The target is the 3-isopropylmalate dehydratase small subunit.

Target sequence: MKGKVWKFGDDVDTDAVIPGRYLIMNTPEELAAHAFEGVRPEFPKKVQENDIIVAGNNFGCGSSREHAPLALKGTKIGCVIAKSFARIFFRNAINIGVPLMECPDTDRIDDGDTLEVDLATGVIKNITKGEQYQATPLPDFVRGIVNSGGLIEYAKKMVE

Starting binder: DLEEALDAAIELIIKETDKEYLEILLEILAEAIKKYSGEISDDKKQELMKRIQKLFKEWKEKQ

In silico complex, binder last:
Amino acid sequence: MKGKVWKFGDDVDTDAVIPGRYLIMNTPEELAAHAFEGVRPEFPKKVQENDIIVAGNNFGCGSSREHAPLALKGTKIGCVIAKSFARIFFRNAINIGVPLMECPDTDRIDDGDTLEVDLATGVIKNITKGEQYQATPLPDFVRGIVNSGGLIEYAKKMVE
Amino acid sequence: DLEEALDAAIELIIKETDKEYLEILLEILAEAIKKYSGEISDDKKQELMKRIQKLFKEWKEKQ
């Protein structure tokens, strides 16, 4: 996919992704309208399909609630690229269908850069800077789960 | 149909043996069983949870 970078720092917690006052909402579309509203108010207004979130360490820390990856799913972003993810956020994102990749070089990527991302290989091309980085791709089986929107959804396709 | 999909999911997890992801996938499956508990027979839930517990035990022994 190809899209614009929305750059964040370390320790982006689930409250940053979706403020606690919206946790009564339960659909991706409802939650997406408020994604990052408290820290980047322009994000829910300007995010486009296949845009890319780039962050530092421990993305998705804080609570274990699924509303954070659900909100991101509703924005139709292409993926989240971070140095590392909180484990429970990582698990929930896979099972909701938000693509994730770990990349050690996220400090080299700036807000507003245009990236071309190959989720299968982990190759990230920074079109803006003329640079390339290698992320850790998810295994094919896990990517199948993400692309189906969850493990059960993936398994249903395999039995049909 | 849902019970068949759950059987298929656990078989896929067994077949795909990346140890880094095994624990996460088993957790996802356990949560799905809880979410759909009203649509699954009690016997099927017990069977699936026993299989998951066995796989977790086997995974931990290989750490």
């Amino acid at each position: 996919m190809k899209g614009k970078v929305w750059k964040f720092g370390d320790d982006v917690d689930t409250d940053a992704v979706i403020p606690g006052r919206y946790l009564i909402m339960n659909t991706p579309e409802e939650l997406a309208a408020h994604a990052f509203e408290g820290v980047r108010p322009e994000f829910p207004k300007k995010v486009q399909e296949n845009d890319i979130i780039v962050a530092g360490n421990n993305f998705g820390c804080g609570s274990s609630r699924e509303h954070a990856p659900l909100a991101l799913k509703g924005t139709k972003i292409g993926c989240v690229i971070a140095k590392s993810f909180a484990r429970i956020f990582f698990r929930n994102a896979i099972n909701i269908g938000v693509p994730l990749m770990e990349c050690p070089d996220t400090d080299r990527i700036d807000d507003g850069d245009t990236l071309e991302v190959d989720l299968a290989t982990g190759v990230i091309k920074n079109i803006t800077k003329g640079e390339q980085y290698q992320a850790t791709p998810l295994p094919d089986f896990v990517r199948g789960i993400v692309n189906s929107g969850g493990l059960i959804e993936y398994a249903k396709k395999m039995v049909e | 149909d849902l019970e068949e999909a759950l059987d298929a999911a656990i078989e896929l997890i067994i077949k795909e043996t990346d140890k880094e992801y095994l624990e996460i996938l088993l957790e996802i499956l356990a949560e799905a069983i809880k979410k759909y508990s009203g649509e699954i027979s009690d016997d099927k839930k017990q069977e699936l949870m026993k299989r998951i517990q066995k796989l977790f035990k086997e995974w931990k022994e290989k750490q």

Every structure and outcome here is computed, and none comes from a binding measurement.

## Round 1

Problem: In the starting binder, Tyr21 rests against target Phe90, Leu138, Pro139 and Val142, and Ile28 against Arg91, Asn95 and Leu151. What does Tyr21→Lys + Ile28→Phe do?

Solution: The variant is a far poorer predicted binder, and the start remains the running best. The model cannot place it reliably on the target. Lysine may suit the nonpolar patch badly, or phenylalanine may crowd its site; the two effects cannot be separated.

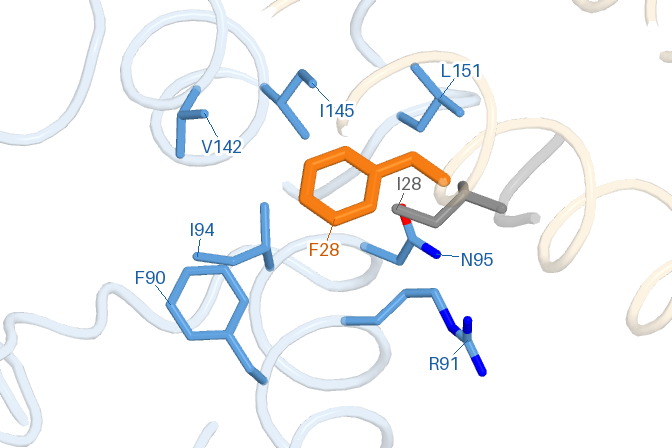
Ile28→Phe near target Arg91, Asn95 and Leu151, with the old side chain gray, the new one orange and target residues blue. In every panel, a dashed line is a polar contact in that particular model; some don't hold up in repeat predictions, and the text doesn't count them.

## Round 2

Problem: Ala32, in the binder's second helix, contacts target Ile152. How does Ala32→Met fare?

Solution: The prediction is essentially unchanged, so alanine stays. Methionine keeps Ile152 and also reaches target Asn95. There seems to be room here, but little reward for filling it.

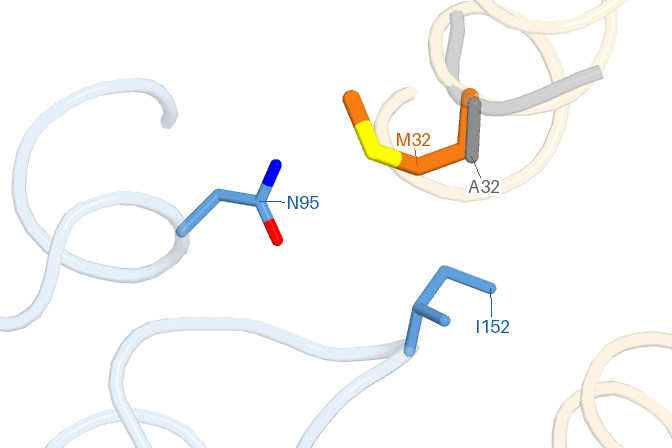
Ala32→Met with target Asn95 and Ile152.

## Round 3

Problem: Neither Glu20 in the binder's second helix nor Trp59 in its third touches the target consistently. What follows from Glu20→Phe + Trp59→Thr?

Solution: The pair is computed to be favorable, and both substitutions enter the running best. Phe20 lies against target Phe90, which binder Ile24 no longer touches, and binder Ile13 replaces Glu16 against target Phe141. Thr59 makes no lasting contact. Burying aromatic surface at Phe90 is a plausible reason, although neither substitution is tested alone.

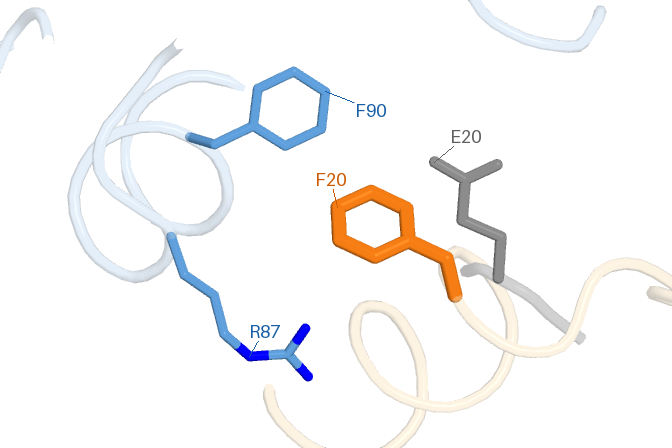
Glu20→Phe with target Arg87 and Phe90.

## Round 4

Problem: Binder Leu2 only grazes target Ile152, while Glu23 forms a salt bridge with target Arg87. What is the effect of Leu2→Asn + Glu23→Lys?

Solution: By the model, this variant is much less likely to bind, and it is dropped. Asn2 hydrogen-bonds to target Lys156, but Lys23 hardly meets Arg87, and binder Ile24 also loses that arginine. Placing a positive charge near Arg87 may be costly, though the substitution at position 2 could share the blame.

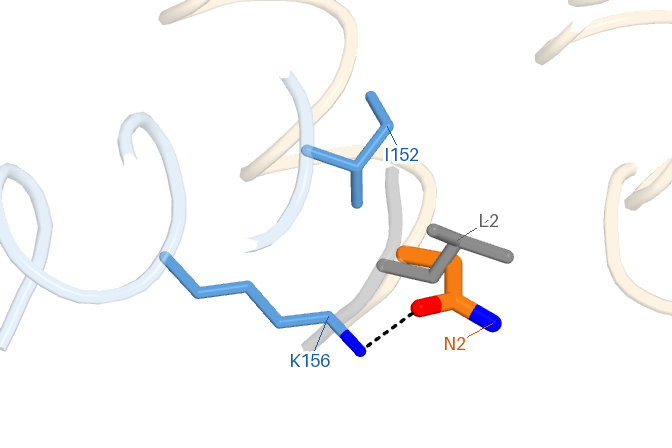
Leu2→Asn with target Ile152 and Lys156.

## Round 5

Problem: Ala8, in the binder's first helix, brushes target Ala155 and Val159. Does Ala8→Glu make a difference?

Solution: The two designs are about level in the prediction, and Ala8 is retained. Glutamate packs against target Met158 and Val159. The position probably lies at the rim of the interface, where a charged tip can stay in water.

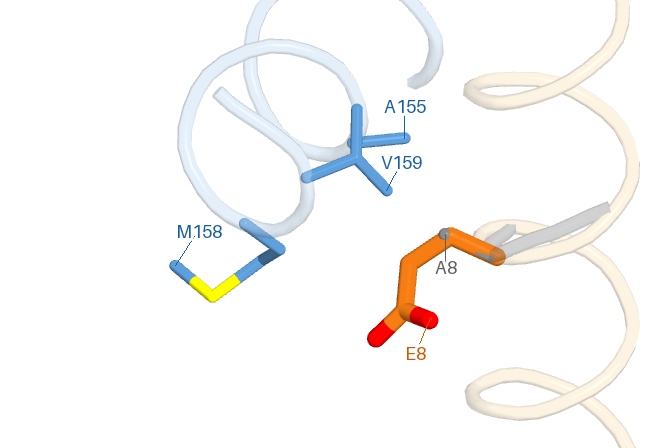
Ala8→Glu with target Ala155, Met158 and Val159.

## Round 6

Problem: Binder Ile13 touches both Phe141 and Leu151 of the target. What happens with Ile13→Met?

Solution: Methionine comes out behind in the prediction and is not kept. It holds Phe141 but loses Leu151, and binder Tyr21 loses target Leu138. Both side chains are nonpolar, so shape is the likely issue: branched isoleucine appears to span the two target residues better than a flexible, unbranched chain.

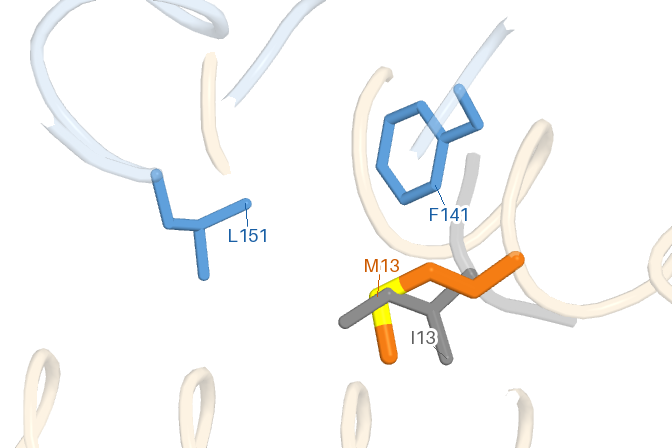
Ile13→Met with target Phe141 and Leu151.

## Round 7

Problem: Binder Ile28 sits among target Arg91, Asn95 and Leu151. How does the model respond to Ile28→Arg?

Solution: The substitution is computed to be highly unfavorable, and isoleucine stays. No dependable bound arrangement emerges, so new contacts cannot be assigned. A long, positive side chain would probably be cramped here, with its charge close to Arg91 and the nonpolar Leu151.

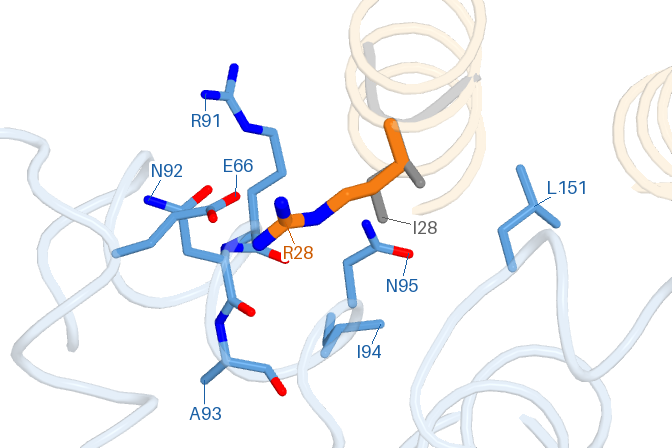
Ile28→Arg laid onto the earlier design's pose, with target residues including Arg91, Asn95 and Leu151.

## Round 8

Problem: Leu29, in the binder's second helix, leans on target Leu151. What comes of Leu29→Val?

Solution: The result is a poorer predicted binder, leaving the running best as it is. Valine still touches Leu151, but binder Ile13 loses target Phe141 and Tyr21 loses target Leu138. A shorter side chain, which also favors helices less, may loosen the surrounding packing.

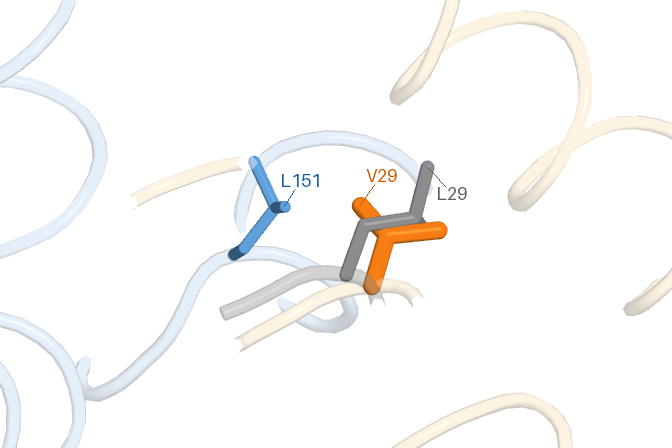
Leu29→Val with target Leu151.

## Round 9

Problem: Near the start of the binder, Leu2 makes glancing contact with target Ile152. What does Leu2→Ile bring?

Solution: The model sees no real change, and leucine remains. Isoleucine touches Ile152 just as lightly. The salt bridge between binder Glu23 and target Arg87 disappears, which suggests it is dispensable and that its loss alone does not explain round 4.

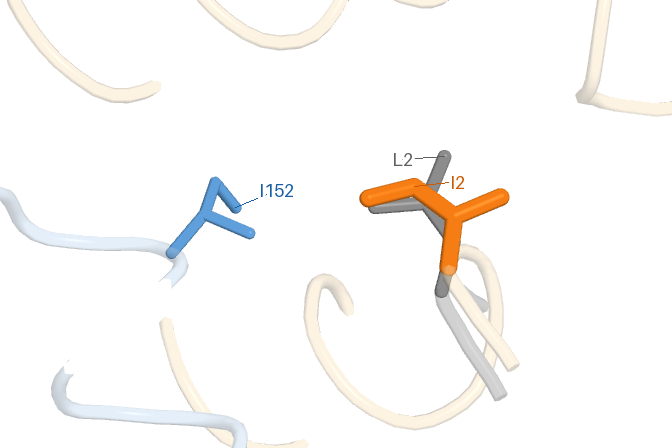
Leu2→Ile with target Ile152.

## Round 10

Problem: Ala5, in the binder's first helix, lies against target Ala155 and Lys156. How does Ala5→Lys compare?

Solution: It falls far behind in the prediction and is discarded. Lysine touches target Lys156 and Val159 but loses Ala155. It is probably too long for this close approach between helices, and it brings a positive charge beside another.

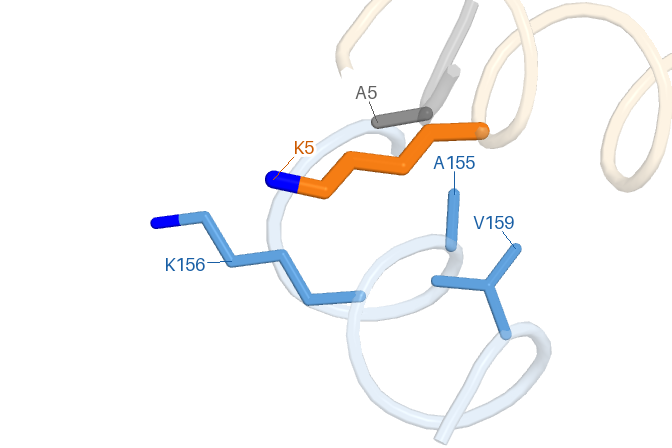
Ala5→Lys with target Ala155, Lys156 and Val159.

## Round 11

Problem: Leu6, also in the binder's first helix, contacts target Ile152. What is expected of Leu6→Pro?

Solution: The proline variant is far less likely to bind, by the model, so Leu6 stays. No trustworthy complex is predicted. Proline lacks the backbone hydrogen that helical hydrogen bonding needs, so it probably distorts a helix that presents several interface residues.

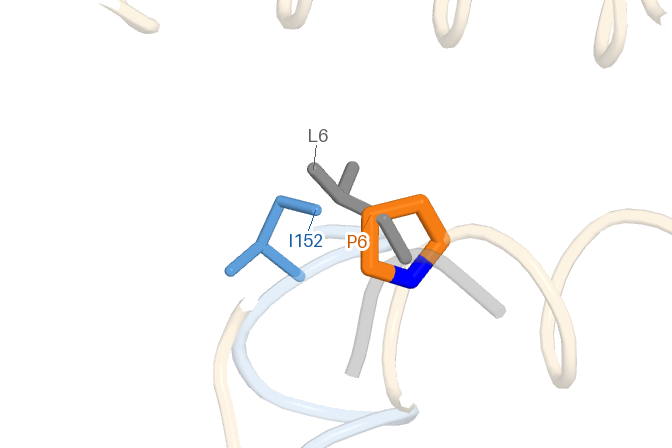
Leu6→Pro laid onto the earlier design's pose, with target Ile152.

## Round 12

Problem: Binder Glu4 skims target Val159, and Ile28 contacts target Arg91, Asn95 and Leu151. Where does Glu4→Phe + Ile28→Asn land?

Solution: The combination is computed to be unfavorable, and neither substitution is carried forward. Phe4 packs against Val159, while Asn28 keeps Arg91 and Asn95 but loses Leu151. Among other shifts, binder Ile13 loses target Phe141. The missing nonpolar contact with Leu151 is a reasonable suspect, but Phe4 may also contribute.

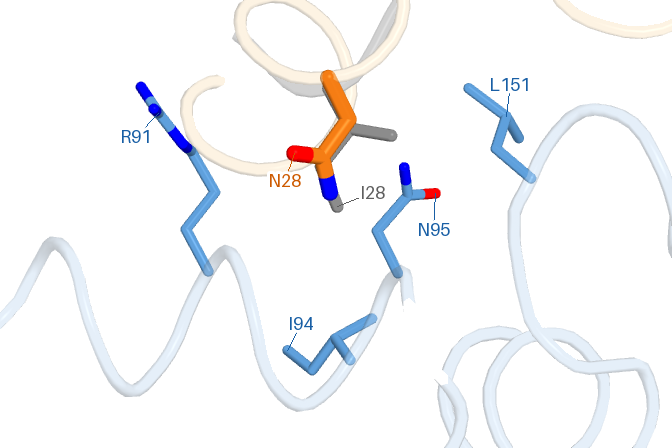
Ile28→Asn with target Arg91, Ile94, Asn95 and Leu151.

## Round 13

Problem: Binder Ala5 still sits against target Ala155 and Lys156. What does Ala5→Val do?

Solution: Valine gives a better predicted binder, which becomes the running best. It keeps both contacts and adds target Ile152, which binder Leu6 gives up, while binder Glu4 settles against target Val159. A compact, uncharged branch seems to fill space that alanine leaves empty, without the length of lysine.

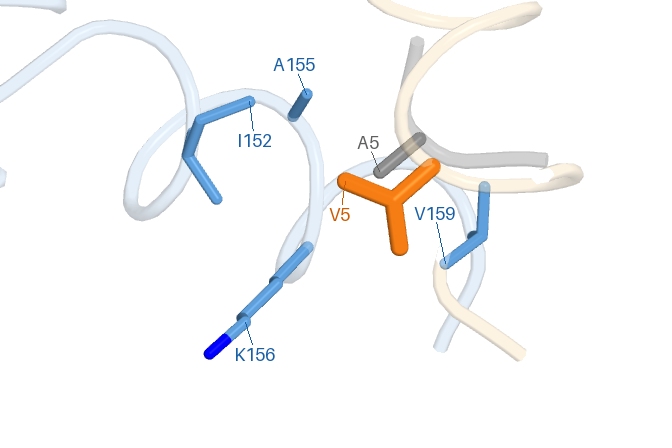
Ala5→Val with target Ile152, Ala155, Lys156 and Val159.

## Round 14

Problem: Leu12, in the binder's first helix, contacts target Phe141, Tyr154 and Met158. How does Leu12→Glu turn out?

Solution: Glutamate comes out ahead in the prediction and joins the running best. It keeps Phe141 and Met158 but loses Tyr154, and binder Leu25 gains target Val142. These contacts do not clearly explain the gain. Perhaps glutamate's carbon stem provides enough packing while its charged end faces water.

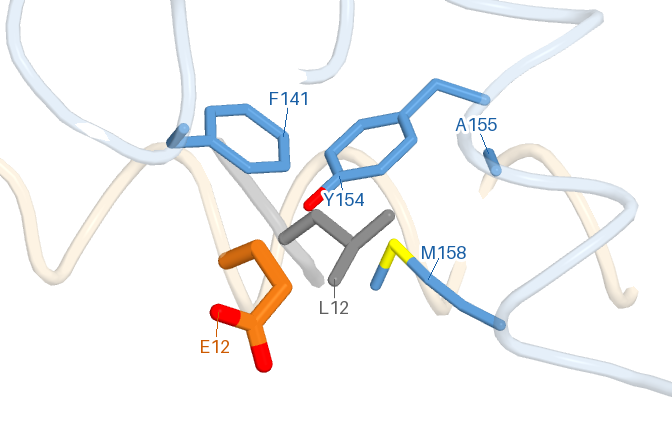
Leu12→Glu with target Phe141, Tyr154, Ala155 and Met158.

## Round 15

Problem: Binder Ala8 now lightly touches target Met158 and Val159. What is the effect of Ala8→Val?

Solution: Predicted binding stays about the same, and the running best keeps alanine. Valine makes fuller contact with both residues. As with glutamate in round 5, extra packing here appears to count for little.

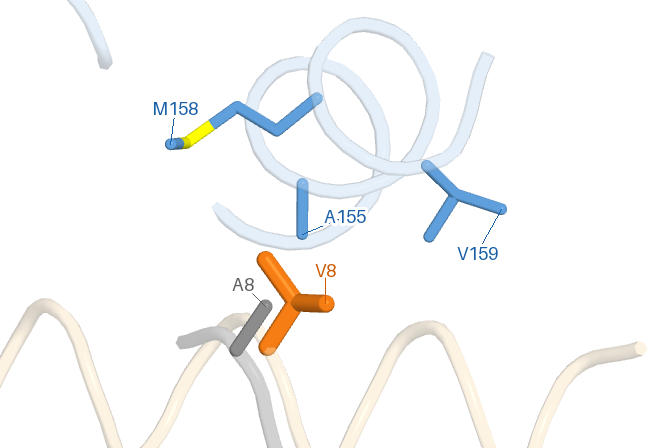
Ala8→Val with target Ala155, Met158 and Val159.

## Round 16

Problem: Binder Ala8 grazes target Met158 and Val159, and Ala32 touches target Ile152. What about Ala8→Val + Ala32→Glu?

Solution: The pair is computed to be roughly neutral and is not adopted. Val8 packs as in the previous round, and Glu32 keeps Ile152 while hydrogen-bonding to target Asn95. Since Val8 alone is neutral, Glu32 seems to add little, perhaps because water could satisfy the same polar groups.

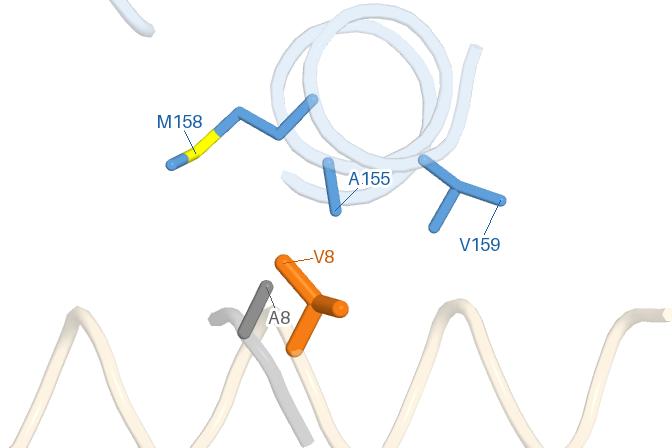
Ala8→Val, from the paired substitution, with target Ala155, Met158 and Val159.

## Round 17

Problem: Binder Val5 contacts target Ile152, Ala155 and Lys156. How does Val5→Met fare?

Solution: By the model, the variant is less likely to bind, so valine stays. Methionine keeps Ala155 and Lys156 but trades Ile152 for Val159, and binder Ile13 loses target Leu151. Together with the lysine result, this suggests that long side chains fit poorly here even without a charge.

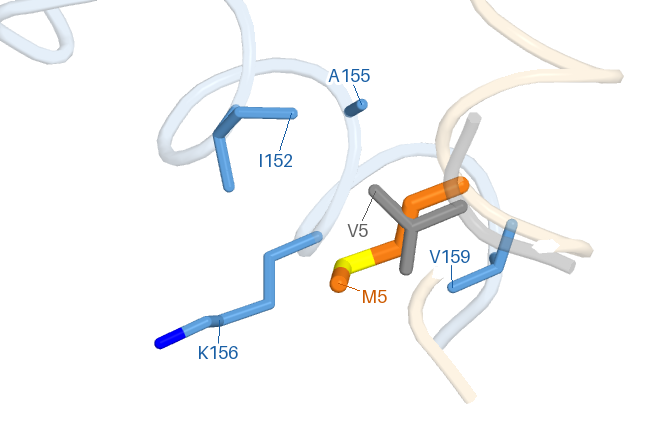
Val5→Met with target Ile152, Ala155, Lys156 and Val159.

## Round 18

Problem: Binder Tyr21 lies among target Phe90, Leu138, Pro139 and Val142. What follows from Tyr21→Phe?

Solution: The prediction hardly moves, and tyrosine is retained. Phenylalanine keeps the same partners, and binder Glu16 gains target Pro139. The ring seems to do the work, with little help from the hydroxyl.

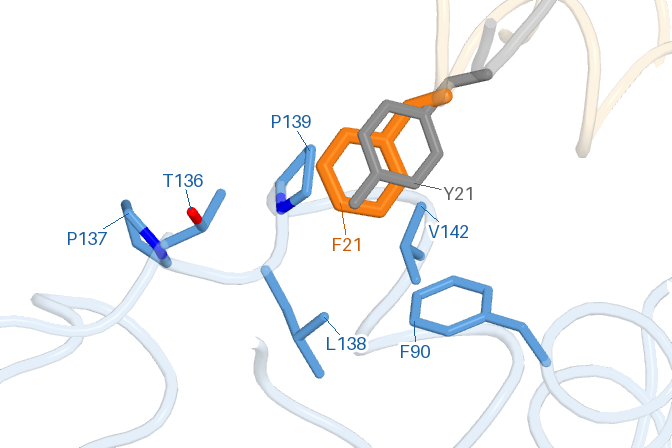
Tyr21→Phe with target residues including Phe90, Leu138, Pro139 and Val142.

## What the predictions favor

The best design overall comes from round 14 and carries Ala5→Val + Leu12→Glu + Glu20→Phe + Trp59→Thr. It is a far better predicted binder than the start, with a confidently modelled interface.

Final binder: DLEEVLDAAIEEIIKETDKFYLEILLEILAEAIKKYSGEISDDKKQELMKRIQKLFKETKEKQ

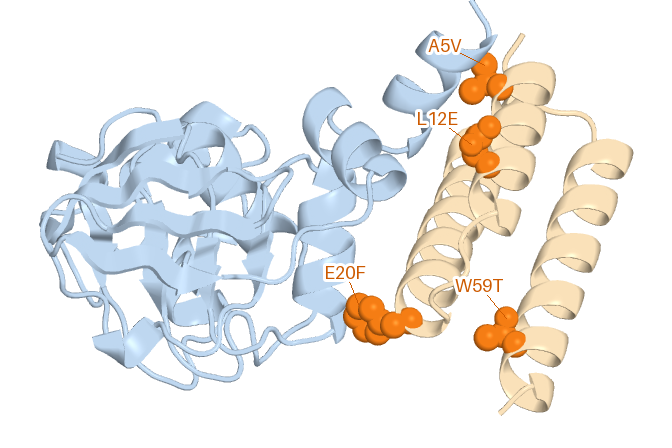
The whole final complex, with the target pale blue, the binder pale orange and side chains that differ from the start as orange spheres.

The predictions favor a nonpolar center with closely matched shapes. Binder Ala9, Ile13, Ile28 and Leu29 surround target Leu151, while Ile13 and Leu25 cover target Phe141. Isoleucine at 13 and 28 and leucine at 29 outperform the variants tried. At position 5, compact valine best suits target Ile152, Ala155 and Lys156.

Around target Phe90, the model favors aromatic rings: tyrosine or phenylalanine at binder position 21, and probably phenylalanine at 20. Binder Ile24 packs against target Arg87 and Arg91, and Glu27 forms salt bridges with both, although neither position is varied. Glutamate is preferred to leucine at binder position 12, for unclear reasons, while positions 8 and 32 accept nonpolar or acidic side chains without predicted gain.

The features to avoid in the binder are long side chains at position 5, proline within the first helix, and positive charges facing the target's basic residues, as at 5, 28 and possibly 23. Added contacts at the rim do not by themselves improve predicted binding.